Reading the interface between a minibinder and a DUF4145 protein

The target is a DUF4145 domain-containing protein from Agrobacterium, or possibly a single domain of it.

Target sequence: MTAVAHNQYLGRSAEKVFPSPKTAHEDIPDVARNFLQQAFNVLHAPDAAAVMAGSAVDAMLKSKQYTEGSLYTRIDQALADGILTQGMAEWAHSVRLGSNRPRHSDAENPHVTPDEAKQSVEFAEALGNFLFVLTARIERGIAAAQPTG

Starting design, a 74-residue minibinder: MEFERLGDEVLEIIADLPDSDMARAMIPEFIARAADIVEDKFGPEGRRAFLRYIRENFESYVRRHRRRRRRRRR

Predicted structure:
């Protein structure tokens, strides 16, 4: 690819011409937040985005102290403990399987589709909001409302 | 007043979720988790007041938030 492609960006208006990727929420723990941010940044490359989404989900579970065993096992343990709901566990397994496909090529299904990648990244974002952002927002809202609350 | 602010925080998180079947299916779980946190802090009466606020304001807040996103994307 030539250097001409990178000259398509015009100064201060680049954000308006090329919509910025989403920004991962600050309340998500650093490792998971970084993977989620990378997933947002690479949605144009579905295999990479799916891998990053899987890594984000993995890091989120590690932040909740699910560190032993495979990601498969840790998702099931989080479900059993009530950290994940049944629907969230099913989606987490879907993201896990999608993140493995580019690494374990199958002649029939080696690549993640753009829609599958988008769904995986959207789930990783929603999970981060559920596990970390919701609690942080409520706790800050309580503190800002009243000292006697 | 406390439940208005807390309710608005939760509704904002919900309104920012992707507009997809997966995210919509998570909404009740967000509300239930928030209600649990509220109950831990304010007891069952707090939970009830919080859930009443969510129920009364959900549709209006989500529509307002989606209009703001469309304006930002112009």
């Amino acid at each position: 690819m030539t250097a001409v492609a990178h000259n398509q960006y015009l100064g201060r208006s680049a954000e308006k011409v090329f919509p910025s990727p989403k920004t991962a929420h600050e309340d998500i723990p650093d490792v998971a937040r970084n993977f989620l941010q990378q997933a947002f940044n690479v949605l144009h490359a579905p295999d990479a985005a799916a891998v990053m989404a899987g890594s984000a989900v993995d890091a989120m579970l590690k932040s909740k102290q699910y560190t032993e065993g495979s990601l498969y096992t840790r998702i099931d343990q989080a479900l059993a403990d009530g950290i994940l709901t049944q629907g969230m566990a099913e989606w987490a397994h879907s993201v896990r399987l999608g993140s493995n496909r580019p690494r374990h090529s199958d002649a029939e299904n080696p690549h993640v589709t753009p829609d599958e990648a988008k769904q995986s990244v959207e789930f990783a974002e929603a999970l981060g909001n559920f596990l970390f952002v919701l609690t942080a927002r409520i706790e800050r809202g309580i503190a800002a409302a009243q000292p006697t609350g | 007043m406390e439940f208005e602010r807390l309710g608005d925080e939760v509704l904002e998180i919900i309104a920012d979720l992707p507009d997809s079947d997966m995210a919509r299916a998570m909404i009740p779980e967000f509300i239930a988790r928030a209600a649990d946190i509220v109950e831990d802090k304010f007891g069952p009466e707090g939970r009830r007041a919080f859930l009443r606020y969510i129920r009364e304001n959900f549709e209006s807040y989500v529509r307002r938030h989606r209009r703001r996103r469309r304006r930002r994307r112009r």

The site is mostly helical, spanning target M88 and W91 and the stretch from target Q119 to A144, with loop residues such as target T85 and A145 at its edges. All structures and outcomes here are computed, and none has been confirmed by experiment.

Each candidate is compared with the reference, the best design so far, and its changes carry forward only if it becomes the new reference. Residues belong to the binder unless marked as the target's.

Problem: Is R5L+R33Y predicted to bind better or worse than the reference, the starting design?

Solution: Far worse, by prediction. In helix 1, L5 rests on target A145, which R5 only grazes. In helix 2, Y33 stays against target F130 and L134 but trades arginine's hydrogen bond to the target G82 backbone for one to target T135. V10 and A34 both lose target L134. The rigid ring may crowd its neighbours, though either change could be responsible.

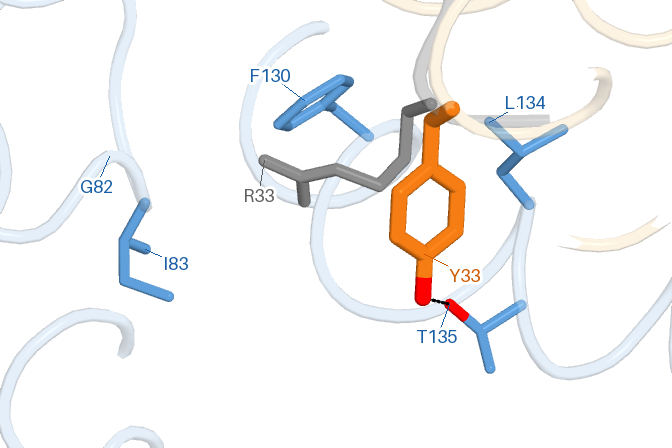
R33Y near target G82, F130, L134 and T135, with the old side chain gray, the new one orange and target residues blue. Dashes in these pictures mark polar contacts in a single prediction; the text goes by what most predictions agree on, which may be fewer bonds.

Problem: Rate E29D+I37R as positive, negative or null for predicted affinity.

Solution: Positive, most likely, and this candidate becomes the reference. Both positions lie in helix 2. The shorter D29 keeps the hydrogen bond to target T85 and the contact with target M88. R37 gives up isoleucine's contact with target T135, stays on target I138 and forms a salt bridge with target E139. Arginine can pack with its stem while pairing its charged tip, but the gain cannot be assigned to either change.

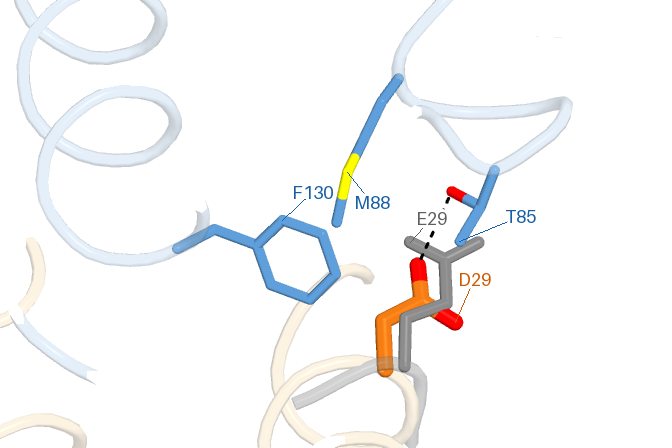
E29D beside target T85, M88 and F130.

Problem: Is the D16E+K41A version expected to be a better binder than the reference?

Solution: No, they are predicted to be on par. Either acid at position 16 only brushes the target. At the end of helix 2, A41 touches target I142 as K41 does, suggesting that lysine's length and charge add little there.

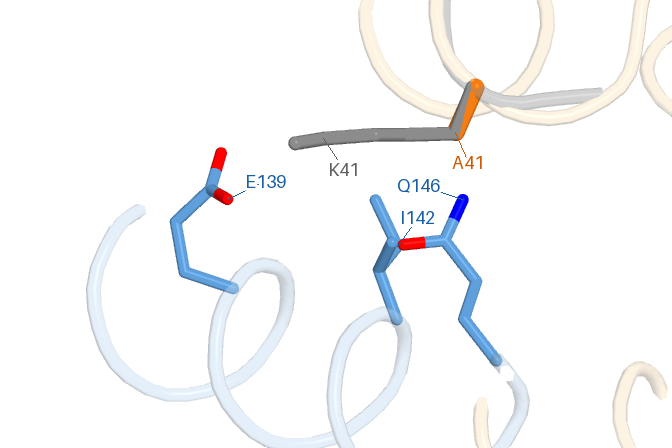
K41A near target E139, I142 and Q146.

Problem: Is I13L+A23G favourable for predicted binding?

Solution: Yes, favourable, and it becomes the reference. In helix 1, L13 keeps isoleucine's contacts with target V133, L134 and R137 and also reaches target N129. Nearby, E9 exchanges its salt bridge with target R137 for a hydrogen bond involving the backbone. Leucine branches farther from the main chain and may fit better. Position 23 has no lasting target contact before or after, yet an indirect effect of glycine remains possible.

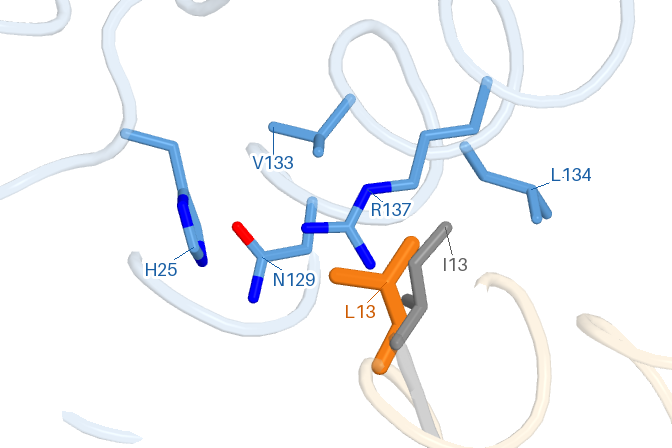
I13L among target N129, V133, L134 and R137.

Problem: Does D16E+R24D leave predicted binding better or worse?

Solution: Neither; it looks about equal. Unlike D16, the longer E16 reaches the target, hydrogen bonding to target H25 but also approaching the like charge of target E125. These effects may cancel. Position 24, in helix 2, stays clear of the target with either charge.

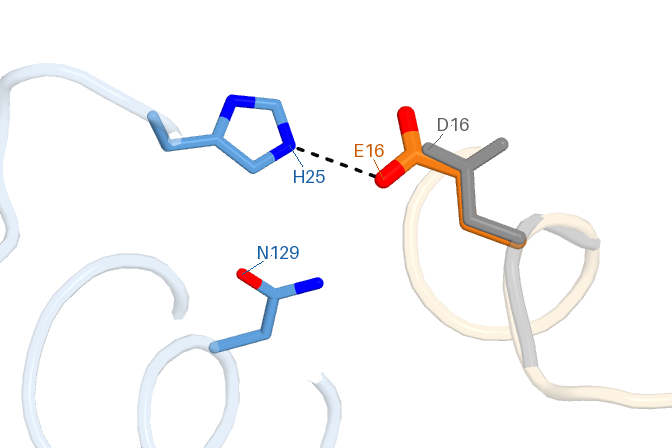
D16E near target H25 and N129.

Problem: How does E9K+F30L rate for predicted affinity?

Solution: Negative, most likely. K9 preserves the packing and backbone hydrogen bond with target R137, although it puts a positive charge beside another. In helix 2, F30 spans target N129, F130 and L134, whereas L30 retains only target F130. The smaller side chain plausibly underfills this largely hydrophobic patch, but the charge reversal may contribute.

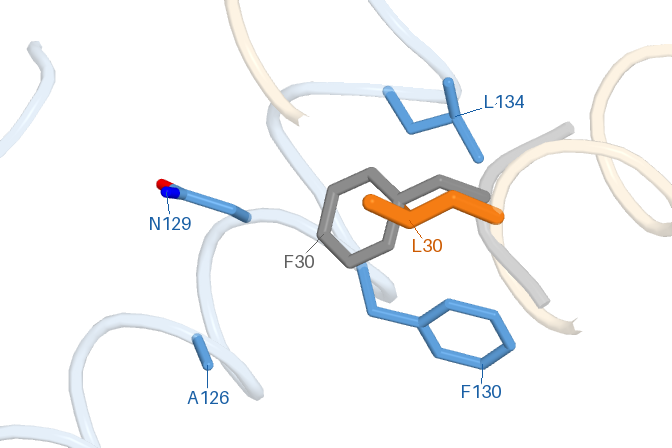
F30L facing target N129, F130 and L134.

Problem: Does R37Q+F42D make a better binder in the prediction?

Solution: No, the two are on par. Q37 loses the salt bridge to target E139 and the contact with target I142, but stays on target I138 and hydrogen bonds to target T135. At the tip of helix 2, F42 covers target I142 and A145, while D42 scarcely meets the target. Neither the salt bridge nor this ring appears essential.

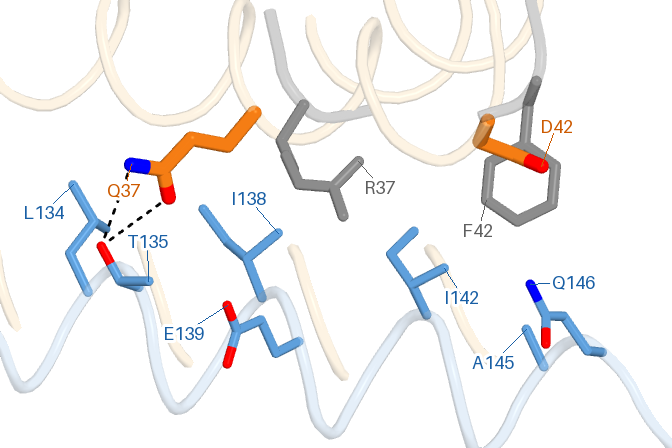
R37Q and F42D near target T135, I138, E139, I142 and A145.

Problem: Do the predictions count M26W+F30I as favourable for binding?

Solution: No, unfavourable. In helix 2, W26 keeps target M88 and A126, gains target W91 and L127, and loses target F123. I30 loses target N129. Elsewhere, V10 parts from target L134, L17 from target A126 and D29 from target M88. A bulky ring replacing flexible methionine, a smaller residue at 30, or both may disturb the central fit.

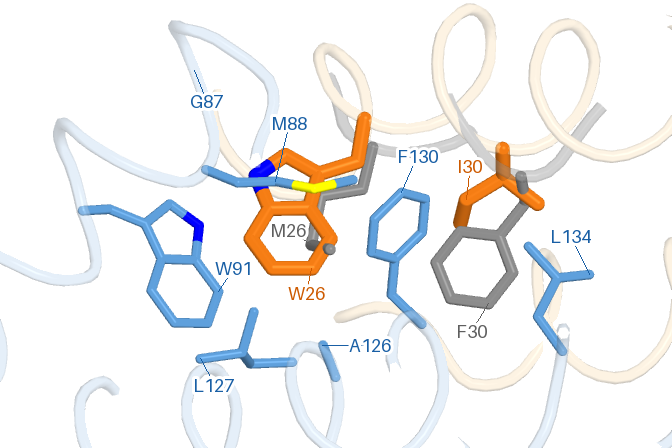
M26W and F30I against target M88, W91, A126, F130 and L134.

Problem: Is L13I+R37M expected to bind better or worse than the reference?

Solution: Neither; predicted binding is about equal. Restoring I13 removes the contact with target N129, while E9 regains its salt bridge with target R137. M37 lies along target T135, I138 and E139 without pairing charges. Unless the changes offset each other, leucine has no clear advantage over isoleucine at 13.

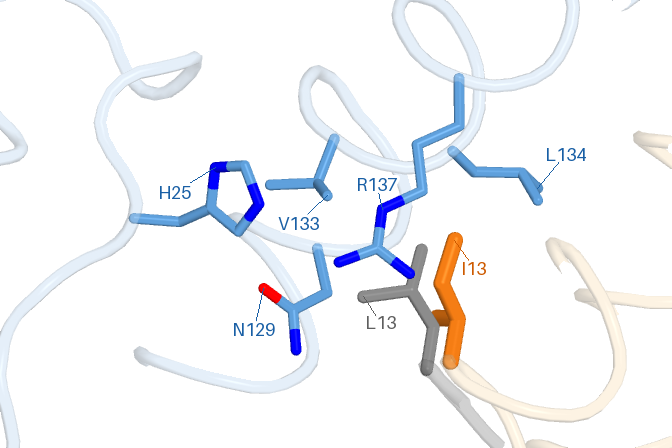
L13I beside target N129, V133, L134 and R137.

Problem: Rate the expected effect of L13Q+F42S on affinity.

Solution: Negative, most likely. Q13 loses target N129 and sets a polar amide against the nonpolar target V133 and L134. S42 lets go of target I142 and A145. Since an earlier candidate tolerates aspartate at 42, the loss of hydrophobic character at 13 is the likelier cause, though it is not isolated.

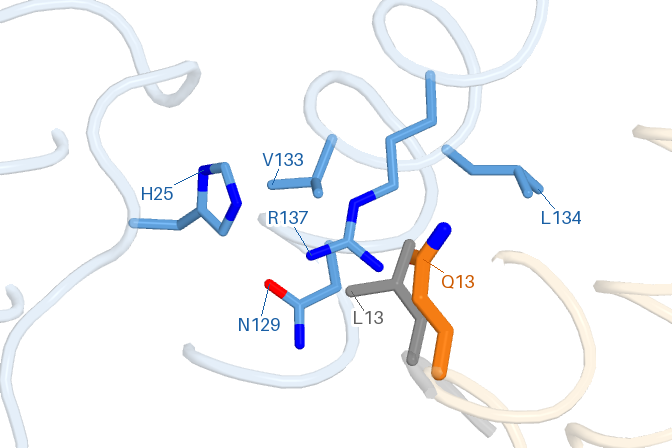
L13Q near target V133, L134 and R137.

Problem: Is the E9L+F42L version predicted to outperform the reference?

Solution: No, they are level. L9 maintains the packing and backbone hydrogen bond with target R137, so these do not require an acid. L42 keeps target I142 but not target A145. R37 also loses its salt bridge, which again looks dispensable.

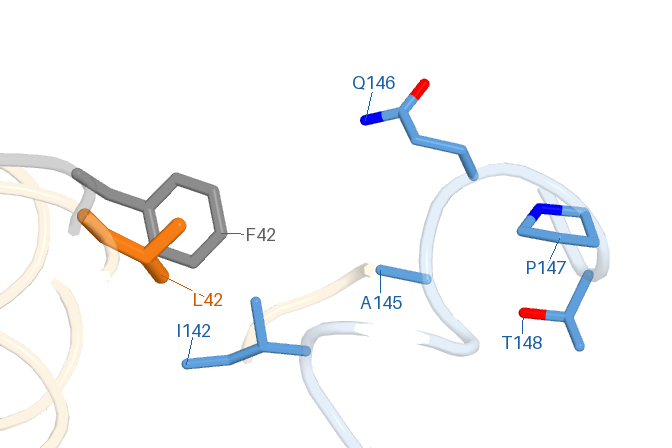
F42L near target I142, A145 and Q146.

Problem: Is L6Q+V10M a favourable step for modelled binding?

Solution: Neutral, neither helpful nor harmful. In helix 1, Q6 keeps leucine's contact with target I138 and adds target G141, while M10 takes over valine's place on target L134. R37 loses its contacts with target I138, E139 and I142. Long, flexible side chains seem able to supply adequate packing at 6 and 10.

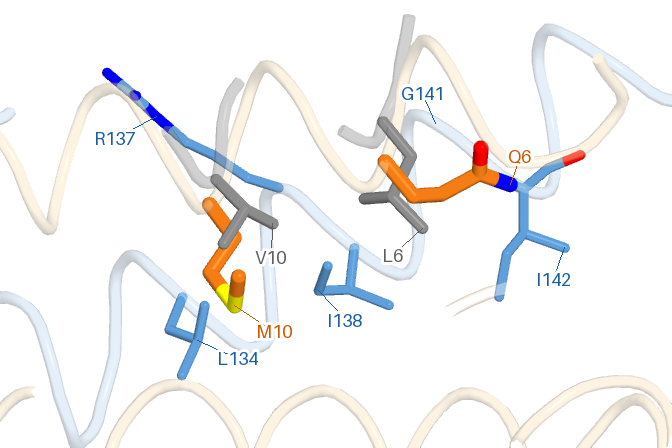
L6Q and V10M along target L134, I138 and G141.

Problem: With R33Q+R37E, does predicted binding get better or worse?

Solution: Neither; it stays about the same. Q33 lies on target F130 and L134 as arginine does, so a flexible stem may be enough. E37 loses the salt bridge to target E139 but keeps target I138 and hydrogen bonds to target T135. Positive charge seems optional at both positions.

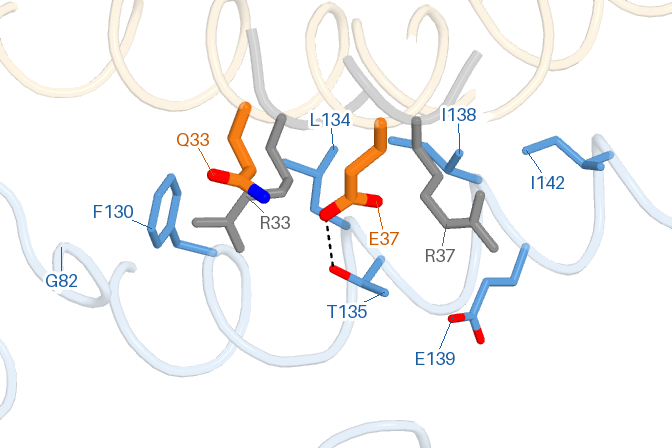
R37E and R33Q near target F130, L134, T135, I138 and E139.

Problem: Is E9Q+A34N positive, negative or null for computed affinity?

Solution: Negative, most likely. Q9 meets target R137 as glutamate does. In helix 2, N34 keeps alanine's contact with target I138 and adds target L134. Lost contacts do not explain this result. One possibility is that asparagine, polar and less suited to helices, sits poorly against these nonpolar residues.

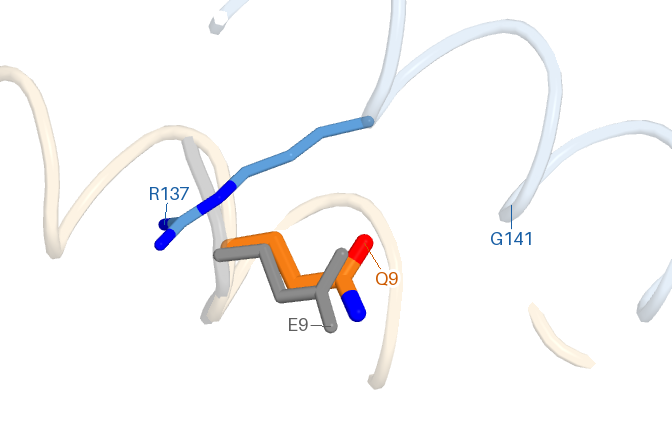
E9Q beside target R137 and G141.

Problem: Is the E9Y+M26I version a better binder by prediction?

Solution: No, it is a poorer one. Y9 still leans on target R137 but loses the backbone hydrogen bond. I26 keeps target M88 and shifts from target F123 and A126 toward target G87 and W91, while M22 loses target E122 and F123. Branched isoleucine may lack methionine's reach, although tyrosine could share the cost.

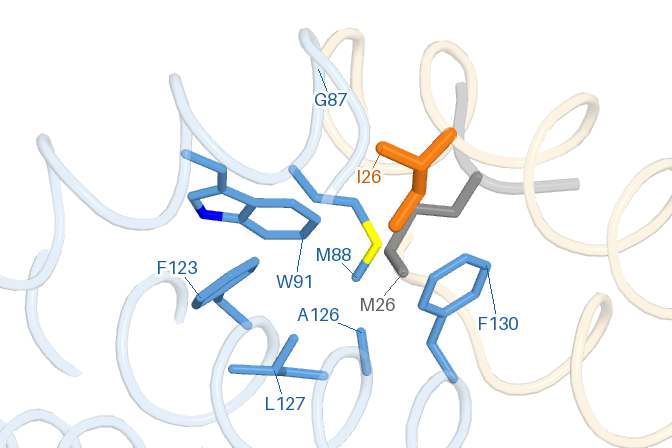
M26I among target G87, M88, W91, F123 and A126.

Problem: Is D29E+R37E expected to favour binding?

Solution: It is predicted to be neutral. E29 stays against target T85 and M88 without aspartate's hydrogen bond. E37 again replaces the salt bridge with a hydrogen bond to target T135, and E9 pairs its charge with target R137. The polar contacts seem able to rearrange at little cost.

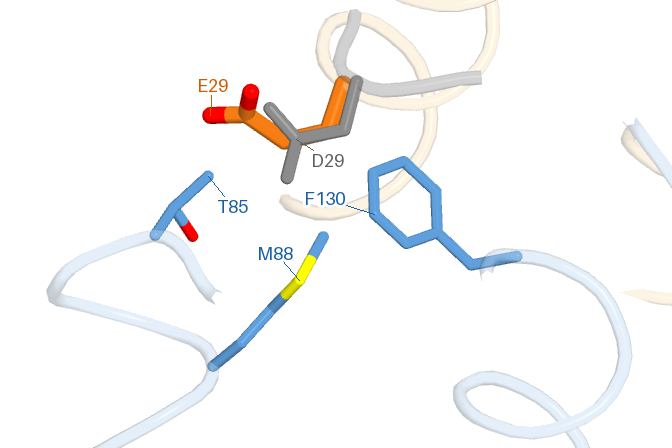
D29E near target T85, M88 and F130.

Problem: Does E9D+F30I come out better or worse for predicted binding?

Solution: Worse. D9 preserves glutamate's contacts with target R137. I30 holds only target L134, losing target N129 and F130, and V10 and L17 lose their target contacts too. This fits a need for phenylalanine's broad ring, though the shorter acid may also matter.

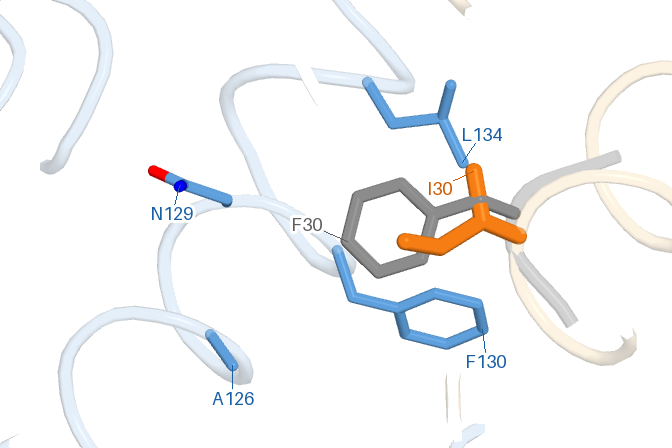
F30I facing target N129, F130 and L134.

Problem: Rate E9D+M22A for predicted affinity.

Solution: Negative, most likely. D9 again holds target R137. Early in helix 2, M22 reaches target W91, E122 and F123, but A22 touches only target W91. The binder shifts on the target, with M26 leaving target F123 and A126. Methionine's length probably helps fix the binder's position, although its removal is not tested alone.

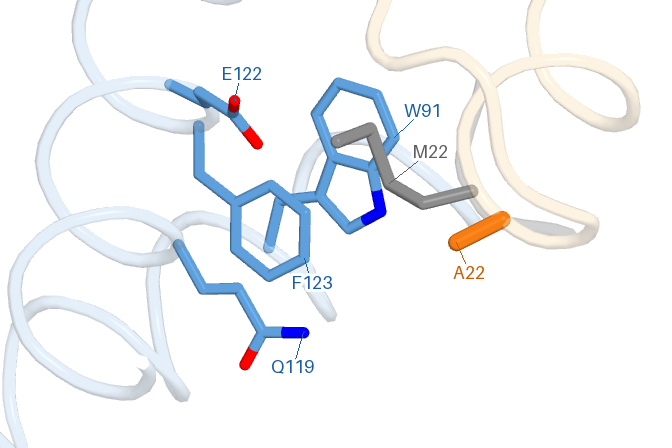
M22A near target W91, E122 and F123.

The best design overall carries I13L+A23G+E29D+I37R. It is predicted to bind better than the starting design, and its interface is modelled with confidence.

Final design: MEFERLGDEVLELIADLPDSDMGRAMIPDFIARAADRVEDKFGPEGRRAFLRYIRENFESYVRRHRRRRRRRRR

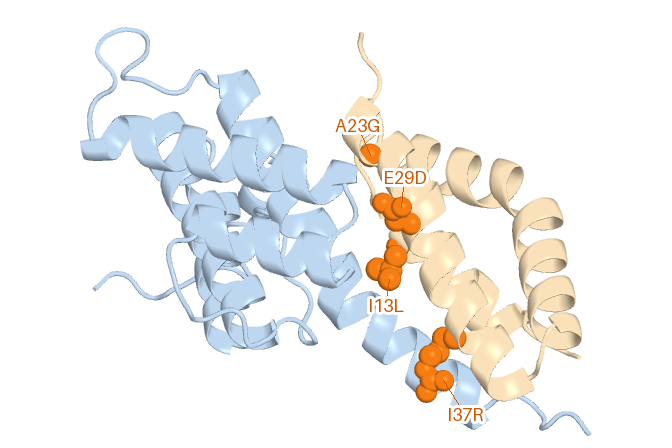
The final complex, with the target pale blue, the binder pale orange and side chains that differ from the start as orange spheres.

For this target, the predictions favour a hydrophobic centre: M22 and M26 reaching target F123 and its neighbours, F30 spread across target N129, F130 and L134, and leucine or isoleucine at 13 against target V133 and L134. They also favour keeping a small alanine at 34 and a flexible arginine or glutamine at 33. Because changes come in pairs, these single-position preferences are inferences.

The margins are more forgiving. Either acid serves at 29 beside target T85, and position 37 accepts arginine, glutamine, methionine or glutamate over target I138. Positions 6, 10, 16, 24, 41 and 42 tolerate the substitutions in candidates that tie. Position 9 accepts glutamate or leucine, while its other variants appear only alongside changes that could explain their losses.

The predictions argue against shrinking 22 or 30, placing tryptophan or isoleucine at 26, and putting polar amides at 13 or 34. The pairing R5L+R33Y brings the largest predicted loss. Preserving the nonpolar fit appears to matter more than keeping any particular salt bridge.